The target, a tetratricopeptide repeat protein from Bradyrhizobium: MDPNLVIARHWSGWSQLWLGRGDAAVEQFSIALRLNPLHPHGICNALTGLAYAYFLAGRNEDALSCAAAAIRLIPIFPPAQFILAACHAASGRVEEAQRICAHAMQLFPNKRIAAYTSRMRRLDEAEMLAQALRIAGMPE

The starting binder, a nanobody numbered sequentially along its chain: QVQLVESGGGLVRTGGSLRLSCAASGSISKIFFMKWYRQAPGLQREWIATITSSGRVSYASSVEGRFTGSRENEETVYLYLNNLEPEDTAVYYCEVTDSKNGKTYWGQGTQVTVSS

Computed backbone of the complex, before any changes:
């Protein structure tokens, strides 16, 4: 296995996501999972990317599953914690979203909504994520 | 107060088609998603399709290629059911989630019955 191919898939996945190309992002993260099945940080990164892509597509259960799996591997990974909270918020489980976000804010007190939305090129997607994080109680 | 009304259900023969609609009314300011679900007798409610605020449509694998979702406007979506089979018999529900407060709303459902 070529580790440079795995790193390139992670970068491509996140780049496609920020450009608003969610289906292409899913493809790249799925390839990364197949190429590096034993490295927890790589797996966690790819699962987290899938969770964001699925959230933006409205595939809430797929997003929840990926986020939960990422957290089980690395519980102290901020993007996974916040996307899990966002998924619950957008699914009407506001109290659960707020509980998850409050826990994540205790671990990462300096994180703000802009950390997860500022690179997004599609403003409608950025606002969708921002509103879900806002409902979950994440500060601006 | 938000109200959702599904319509377009009915009795159809195997291989037939139907168009379901879901109309939201009331004080919805913005919507995260408008989603379609179905529930056959004795089974759990199954997600079928999501139409996002940007107009993007996602499908469950069980219906992809046969069902098509579209958005008429901010308050109304359609679900075109093609090549229907008896296994598609279910009550079809629409769900919205208000992006301002995270509240979810469900319609009362519309029955689809596919006969052989």
């Amino acid at each position: 296995m070529d580790p440079n191919l795995v790193i390139a898939r992670h970068w491509s996945g996140w780049s496609q996501l920020w450009l608003g190309r969610g289906d292409a992002a899913v493809e790249q993260f799925s390839i990364a999972l197949r190429l590096n099945p034993l490295h927890p940080h790589g797996i966690c990164n790819a699962l987290t990317g899938l969770a964001y892509a699925y959230f933006l597509a409205g595939r809430n259960e797929d997003a929840l599953s990926c986020a939960a799996a990422a957290i089980r591997l690395i519980p102290i990974f901020p993007p996974a914690q916040f996307i899990l909270a966002a998924c619950h918020a957008a699914s009407g489980r506001v109290e659960e979203a707020q509980r998850i976000c409050a826990h994540a804010m205790q671990l990462f007190p300096n994180k703000r909504i802009a950390a997860y939305t500022s690179r997004m090129r599609r403003l409608d997607e950025a606002e969708m994520l921002a509103q879900a994080l806002r409902i979950a109680g994440m500060p601006e | 107060q938000v109200q959702l009304v599904e319509s377009g259900g009915g009795l159809v023969r195997t291989g037939g088609s139907l168009r379901l609609s879901c109309a939201a009314s009331g004080s919805i300011s913005k919507i995260f998603f408008m989603k379609w679900y179905r529930q056959a007798p004795g089974l759990q409610r199954e997600w079928i399709a999501t139409i996002t605020s940007s107009g993007r449509v996602s499908y469950a694998s069980s219906v992809e290629g046969r069902f098509t979702g579209s958005r008429e406007n901010e308050e109304t979506v359609y679900l075109y059911l093609n090549n229907l089979e008896p296994e598609d018999t279910a009550v079809y529900y629409c769900e919205v989630t208000d992006s301002k407060n995270g509240k979810t709303y469900w319609g009362q459902g519309t029955q689809v019955t596919v006969s052989s």

The site spanned several target helices and their connecting loops, mainly F55 to N60, A89 to V94 and R122 to I135. From the binder's CDR1, F32 lay against target A90, M128, Q131, A132 and I135, and F33 against G58, A90 and M128. In CDR2, T50 and S58 hydrogen-bonded to the target backbone, T52 rested on target A57, and R56 formed a salt bridge with target D23. All structures and binding effects described here were computed rather than measured.

The first step, F32→I/S54→G, gave a much poorer predicted binder. Isoleucine removed the aromatic ring lying across target A90 and M128, while glycine replaced a CDR2 serine that only grazed target R122 and D124. The variant could not be placed reliably on the target, so its new contacts were unknown, and it was dropped.

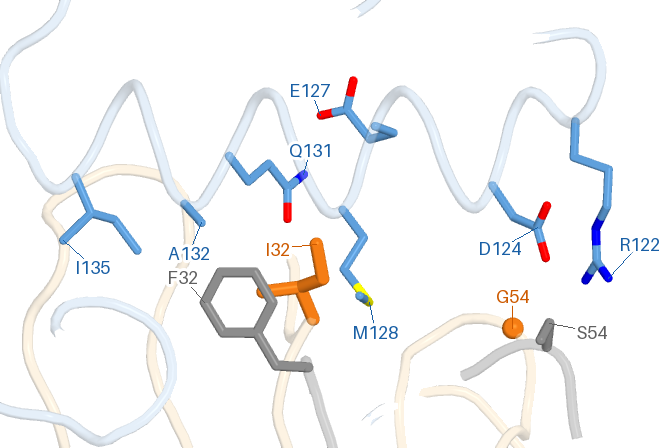
F32→I/S54→G, with old side chains in gray, new ones in orange and target residues, including R122, D124, M128 and I135, in blue. Here and below, any dashes link polar atoms that lie close in one sampled model; the discussion ignores those that don't recur across predictions.

R56→G/S58→D brought a large predicted loss against the starting design, with no dependable binding mode. Glycine gave up the salt bridge to target D23. Aspartate lacks the hydroxyl with which S58 probably bonded to the backbone of target A57, so either mutation could have loosened CDR2.

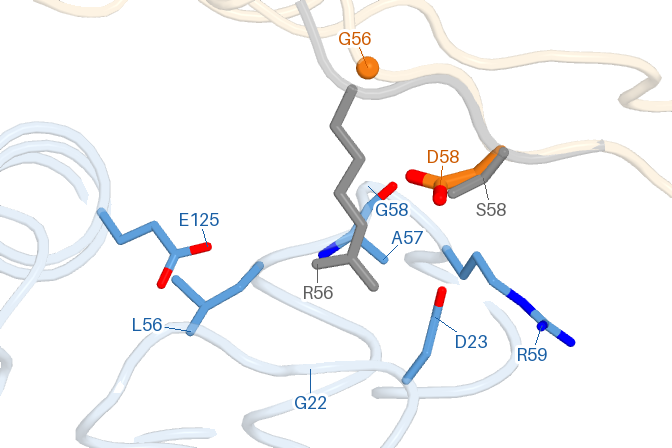
R56→G/S58→D overlaid on the earlier pose, near target D23, A57 and R59.

With F32→L/N101→T, predicted binding was improved, and this variant became the running best. Leucine kept target A90 and M128 but let go of Q131, A132 and I135, while binder F33 gained contact with target F55. In CDR3, threonine brushed target V94 and I135 much as asparagine had. A smaller residue at 32 may have let its neighbor settle better, though neither mutation was tested alone.

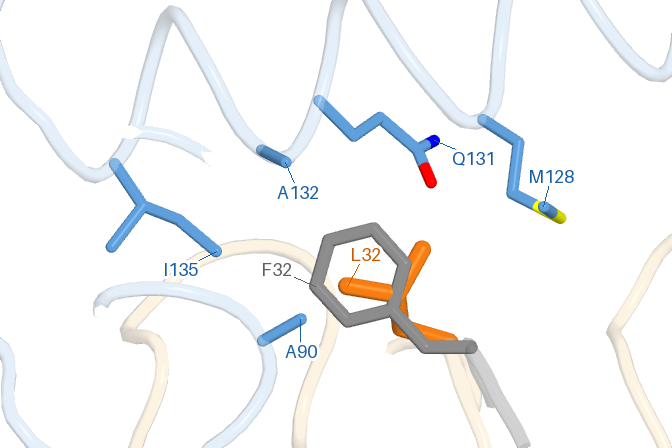
F32→L beside target A90, M128, Q131, A132 and I135.

S53→F/G102→D underperformed the running best in silico by a wide margin. Binder S53 had sat at the edge of target M128, and G102, in CDR3, close to target A89, G92, V94 and I135. No reliable complex emerged. The ring may have crowded CDR2, or the carboxylate may have been costly beside a largely nonpolar patch.

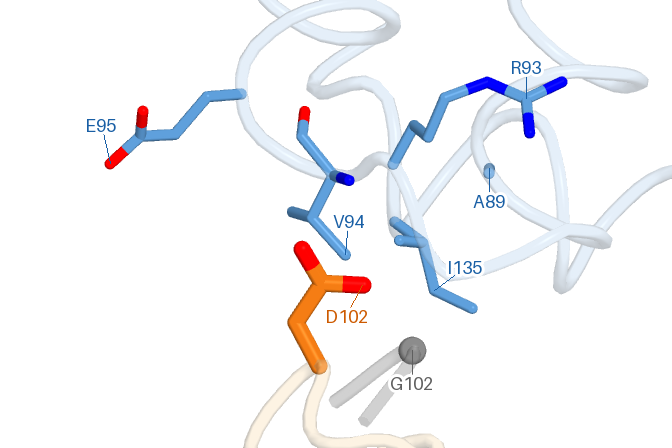
G102→D superimposed on the earlier pose, near target A89, V94 and I135.

S53→V/T101→K made the nanobody far less likely to bind, by the model. Both old residues had been peripheral, S53 near target M128 and T101 near target V94 and I135. The mutations added a branched side chain and a positive charge, but such faint contacts did not explain why the variant lacked a credible placement.

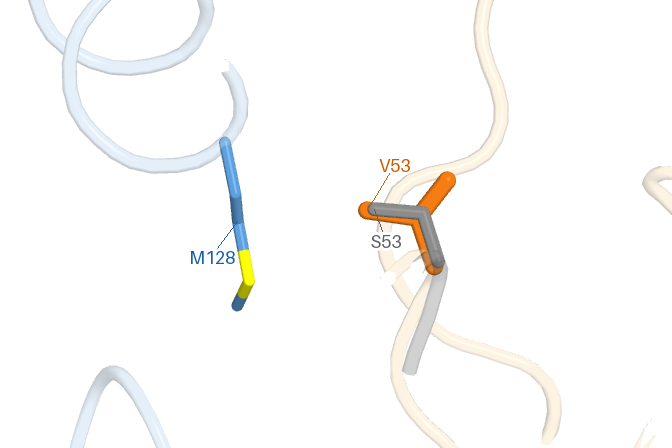
S53→V next to target M128.

Predicted binding was sharply reduced by L32→P/S99→Y. Leucine had covered target A90 and M128, whereas S99 in CDR3 had only skimmed target Q131 and I135. Proline restricts the backbone and could have distorted CDR1, and tyrosine may have been too bulky, but the modelled complex was too uncertain to tell.

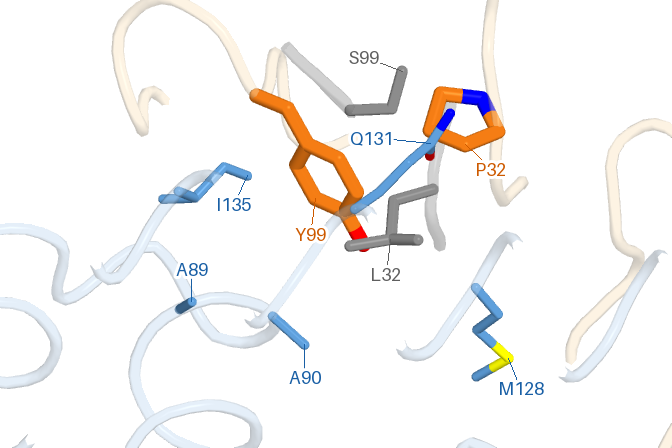
L32→P/S99→Y with target A90, M128, Q131 and I135.

The next step, S54→L/R56→K, produced a large predicted loss. In the running best, S54 lay against target D124 and R56 paired with target D23; the variant's contacts could not be established. Leucine would put a hydrophobic group beside an acid, while lysine keeps the charge but lacks arginine's reach and forked hydrogen bonding.

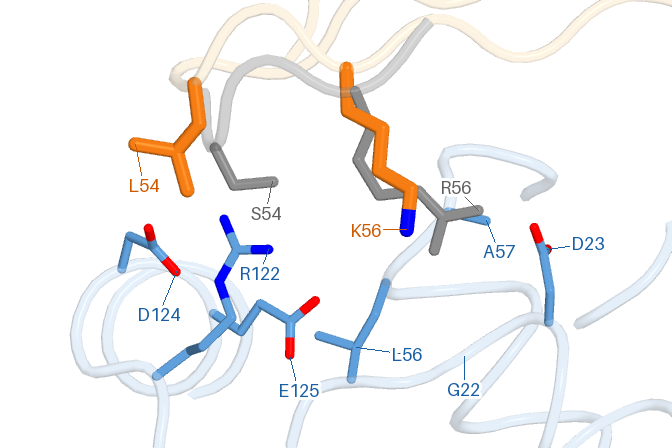
S54→L/R56→K near target D23, A57, R122 and D124.

R56→V/T101→S was a far poorer predicted binder, without a settled position on the target. Valine could not replace the salt bridge to target D23, and serine removed a methyl group near target V94 and I135. The lost charge pair seemed the likelier cause, since every variant lacking R56 had fared badly, although always alongside another mutation.

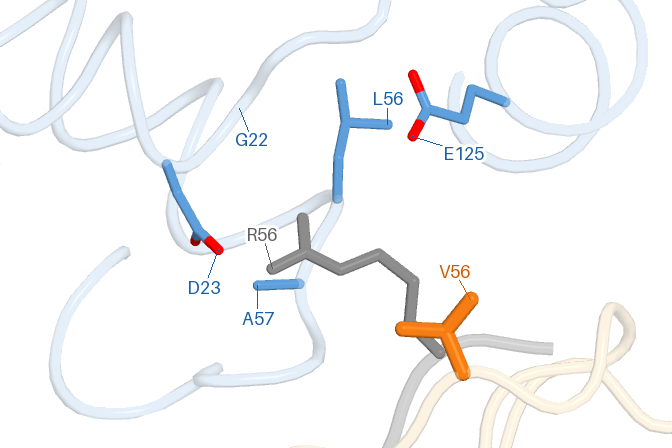
R56→V laid onto the earlier pose, beside target D23, L56 and A57.

T50→E/S58→Y/G102→F heavily underperformed in silico. Binder T50 and S58 had hydrogen-bonded to the backbone of target G58 and A57, respectively, a close approach that suits short hydroxyl side chains. Glutamate and tyrosine probably fitted poorly there, and phenylalanine added bulk to CDR3. No trustworthy structure was available to separate these effects.

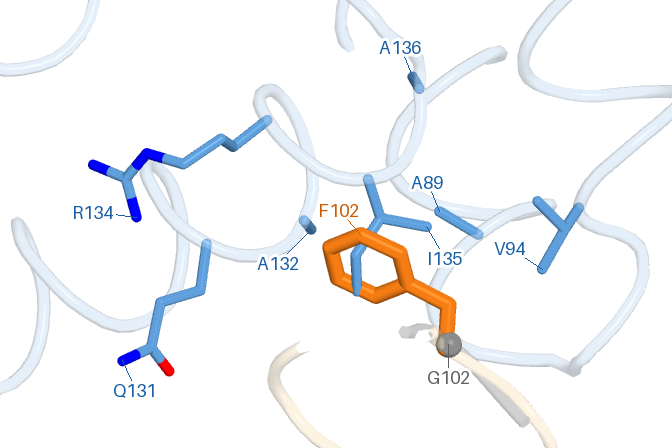
G102→F overlaid on the earlier pose, among target A89, V94, Q131 and I135.

By the model, F33→S/T97→V/K100→L was much less likely to bind, and its placement was unresolved. The F33 ring had bridged target F55, G58, N60, A90 and M128, a span that serine cannot fill. That loss was the most plausible cause, because in CDR3 T97 had only grazed target A89 and A90, and K100 target I135.

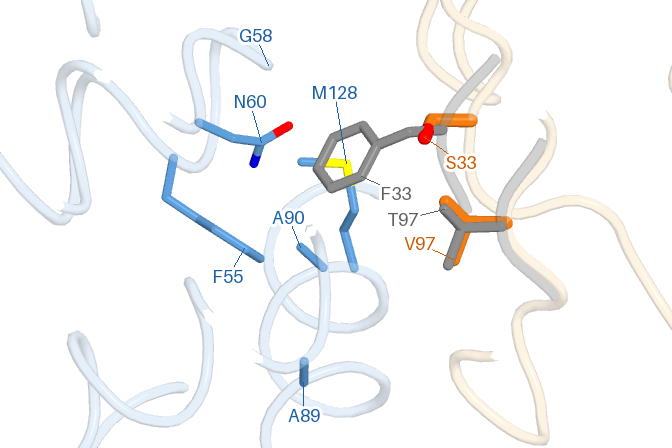
F33→S/T97→V on the earlier pose, with target F55, G58, N60, A90 and M128.

A large predicted loss followed L32→V/G102→F, with no convincing complex. Valine is shorter than leucine and branches nearer the backbone, so it may have met target A90 and M128 poorly, as isoleucine may have earlier. Equally, a ring at binder position 102 may have lacked room beside target A89, V94 and I135.

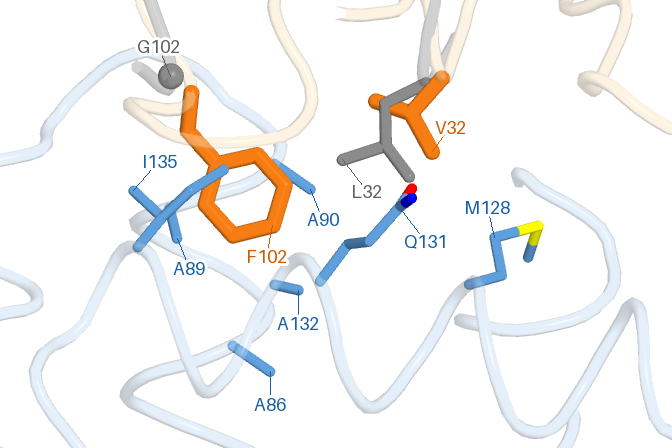
L32→V/G102→F superimposed on the earlier pose, near target A89, A90, M128 and I135.

S99→G/T104→L delivered a large predicted gain and became the running best. In CDR3, leucine sat against target S91 and G92, which threonine had scarcely reached, and binder T97 now met target A90 and hydrogen-bonded to its backbone. Position 99 stayed at the fringe of target Q131 and I135. The longer side chain, glycine's flexibility or both may have helped CDR3 lie closer.

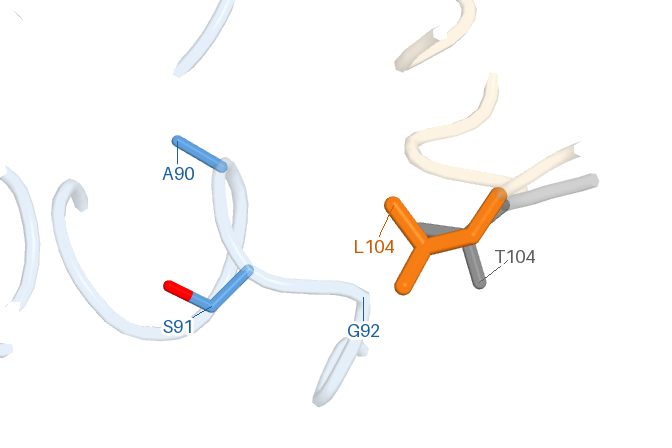
T104→L beside target A90, S91 and G92.

T97→S/G102→K greatly reduced predicted binding relative to the new running best. Serine kept a hydroxyl but lost the methyl group that may have helped seat T97 on target A90. Lysine brought length and charge toward target A89, V94 and I135. The variant had no reliable orientation, leaving both explanations open.

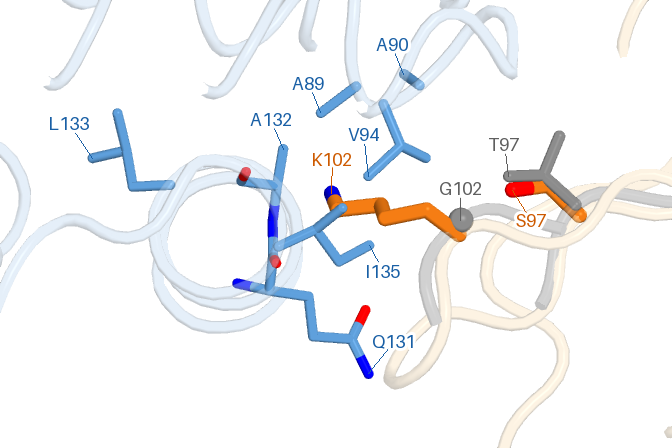
T97→S/G102→K laid onto the earlier pose, with target A89, A90, V94 and I135.

T50→Q/G99→P yielded a much poorer predicted binder, whose contacts could not be assigned. Glutamine can donate hydrogen bonds, but was perhaps too long to reproduce threonine's bond to the backbone of target G58. Proline, near target Q131 and I135, would also have stiffened CDR3 where glycine had left it free.

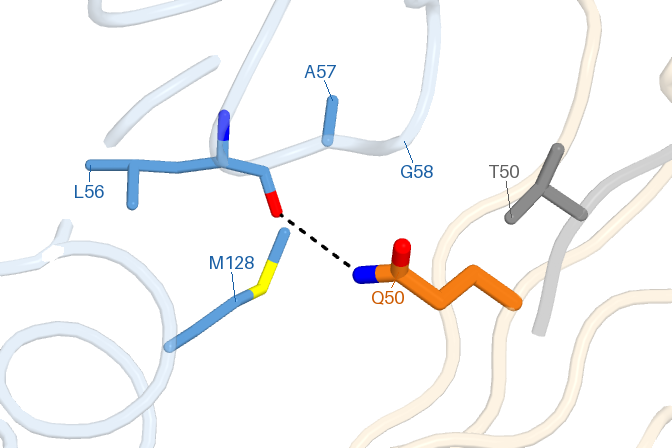
T50→Q near target L56, A57, G58 and M128.

F33→P/K35→R/T97→G fell far short of the running best in silico and found no clear binding mode. It removed both the ring lying on target F55, G58, A90 and M128 and the threonine side chain at target A90. Those losses probably mattered more than enlarging binder K35, which had only lightly touched target N60 and A90.

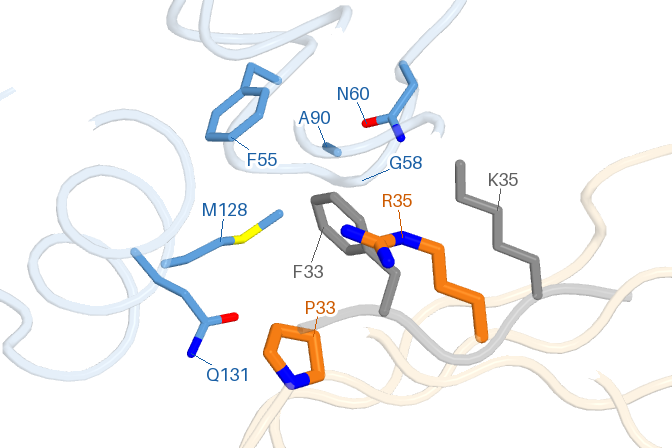
F33→P/K35→R with target F55, G58, N60, A90 and M128.

M34→T/D98→S/K100→L was a better predicted binder and was carried forward as the running best. Position 34 in CDR1 had no steady target contact before or after, and 98 and 100 remained marginal to target I135, while binder framework residue W47 gained contact with target R59. Removing the two CDR3 charges or shrinking residue 34 may have adjusted the loops, but the mutated residues' own contacts did not explain the gain.

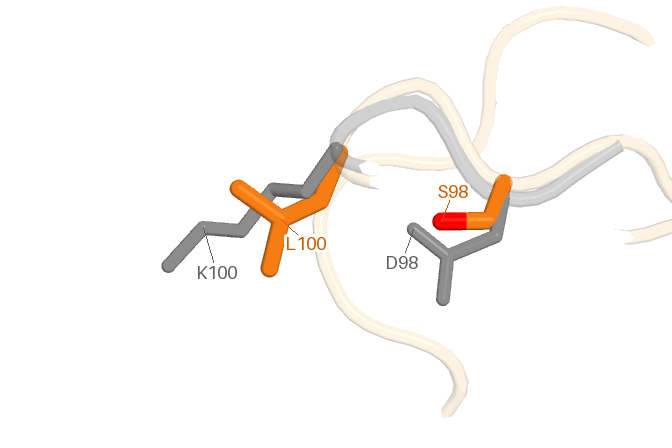
D98→S/K100→L, with no target residue near enough to be drawn.

T50→Y/T52→M/T101→I led to a large predicted loss and an uncertain complex. Binder T50 had bonded to the backbone of target G58, and T52 had fitted against target A57 and M128. Larger side chains at both may have pushed CDR2 away, though isoleucine near target V94 and I135 could also have contributed.

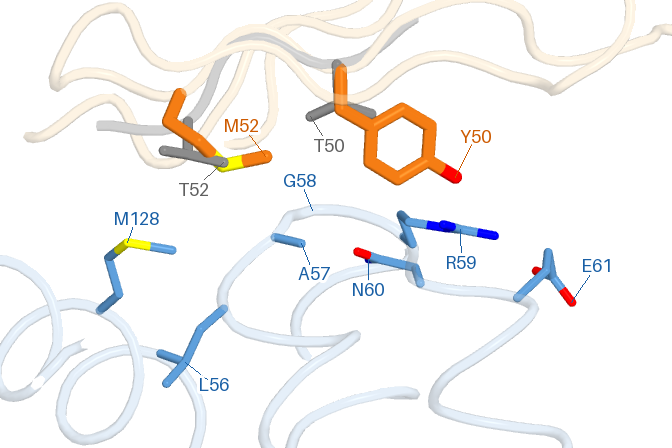
T50→Y/T52→M overlaid on the earlier pose, near target A57, G58, R59 and M128.

G99→F/T101→V/G102→Y left the nanobody far less likely to bind, by the model. Binder G99 had skirted target Q131 and I135, and T101 and G102 target V94 and I135. No dependable new contacts appeared. Aromatic rings in place of both glycines may have crowded the surface or disfavored the turn of CDR3.

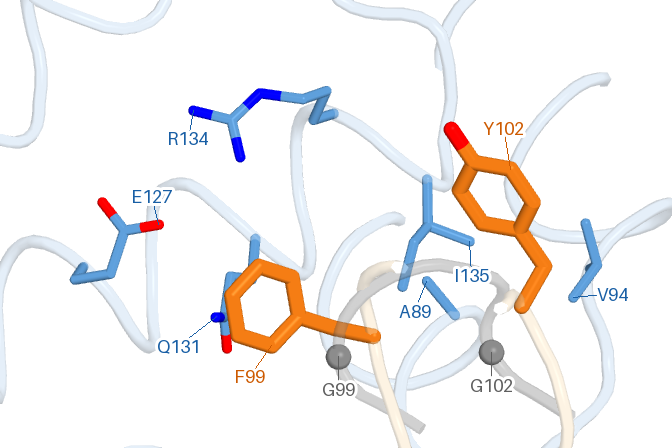
G99→F/G102→Y on the earlier pose, beside target A89, V94, Q131 and I135.

The best design overall carried F32→L/M34→T/D98→S/S99→G/K100→L/N101→T/T104→L. It was a far better predicted binder than the start, with a confidently modelled interface.

Its sequence: QVQLVESGGGLVRTGGSLRLSCAASGSISKILFTKWYRQAPGLQREWIATITSSGRVSYASSVEGRFTGSRENEETVYLYLNNLEPEDTAVYYCEVTSGLTGKLYWGQGTQVTVSS

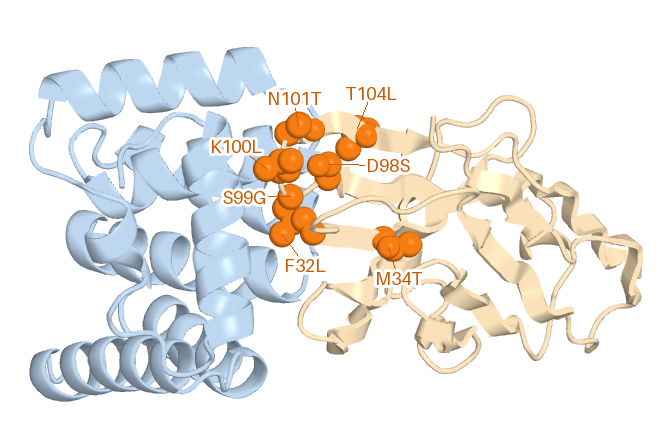
The whole final complex, with the target in pale blue, the binder in pale orange and the side chains that differ from the start as orange spheres.

Against this target, the predictions favored a hydrophobic center, with binder L32 and the aromatic F33 on target A90 and M128, and F33 extending to target F55, G58 and N60. Beside it they favored small polar residues in CDR2: T50 and S58 bonding to the backbone of target G58 and A57, T52 against target A57 and M128, and S54 touching target D124 while its backbone bonded to target R122. Binder R56 supplied the salt bridge to target D23, and W47 rested on target R59. In CDR3, the preferred arrangement had threonine at 97 on target A90, leucine at 104 on target S91 and G92, and glycines at 99 and 102.

The predictions disfavored variants that replaced binder F33, R56 or T97, enlarged the small CDR2 residues, put isoleucine or valine at 32, or introduced proline at 32, 33 or 99. Variants with an aromatic ring at 99, or a charged or aromatic residue at 102, also lost heavily. Because every step combined mutations, these preferences are inferences about individual positions. Together they favor preserving CDR2 and F33, keeping leucine at 32, and leaving positions 99 and 102 small while CDR3 packs along target A90 to G92.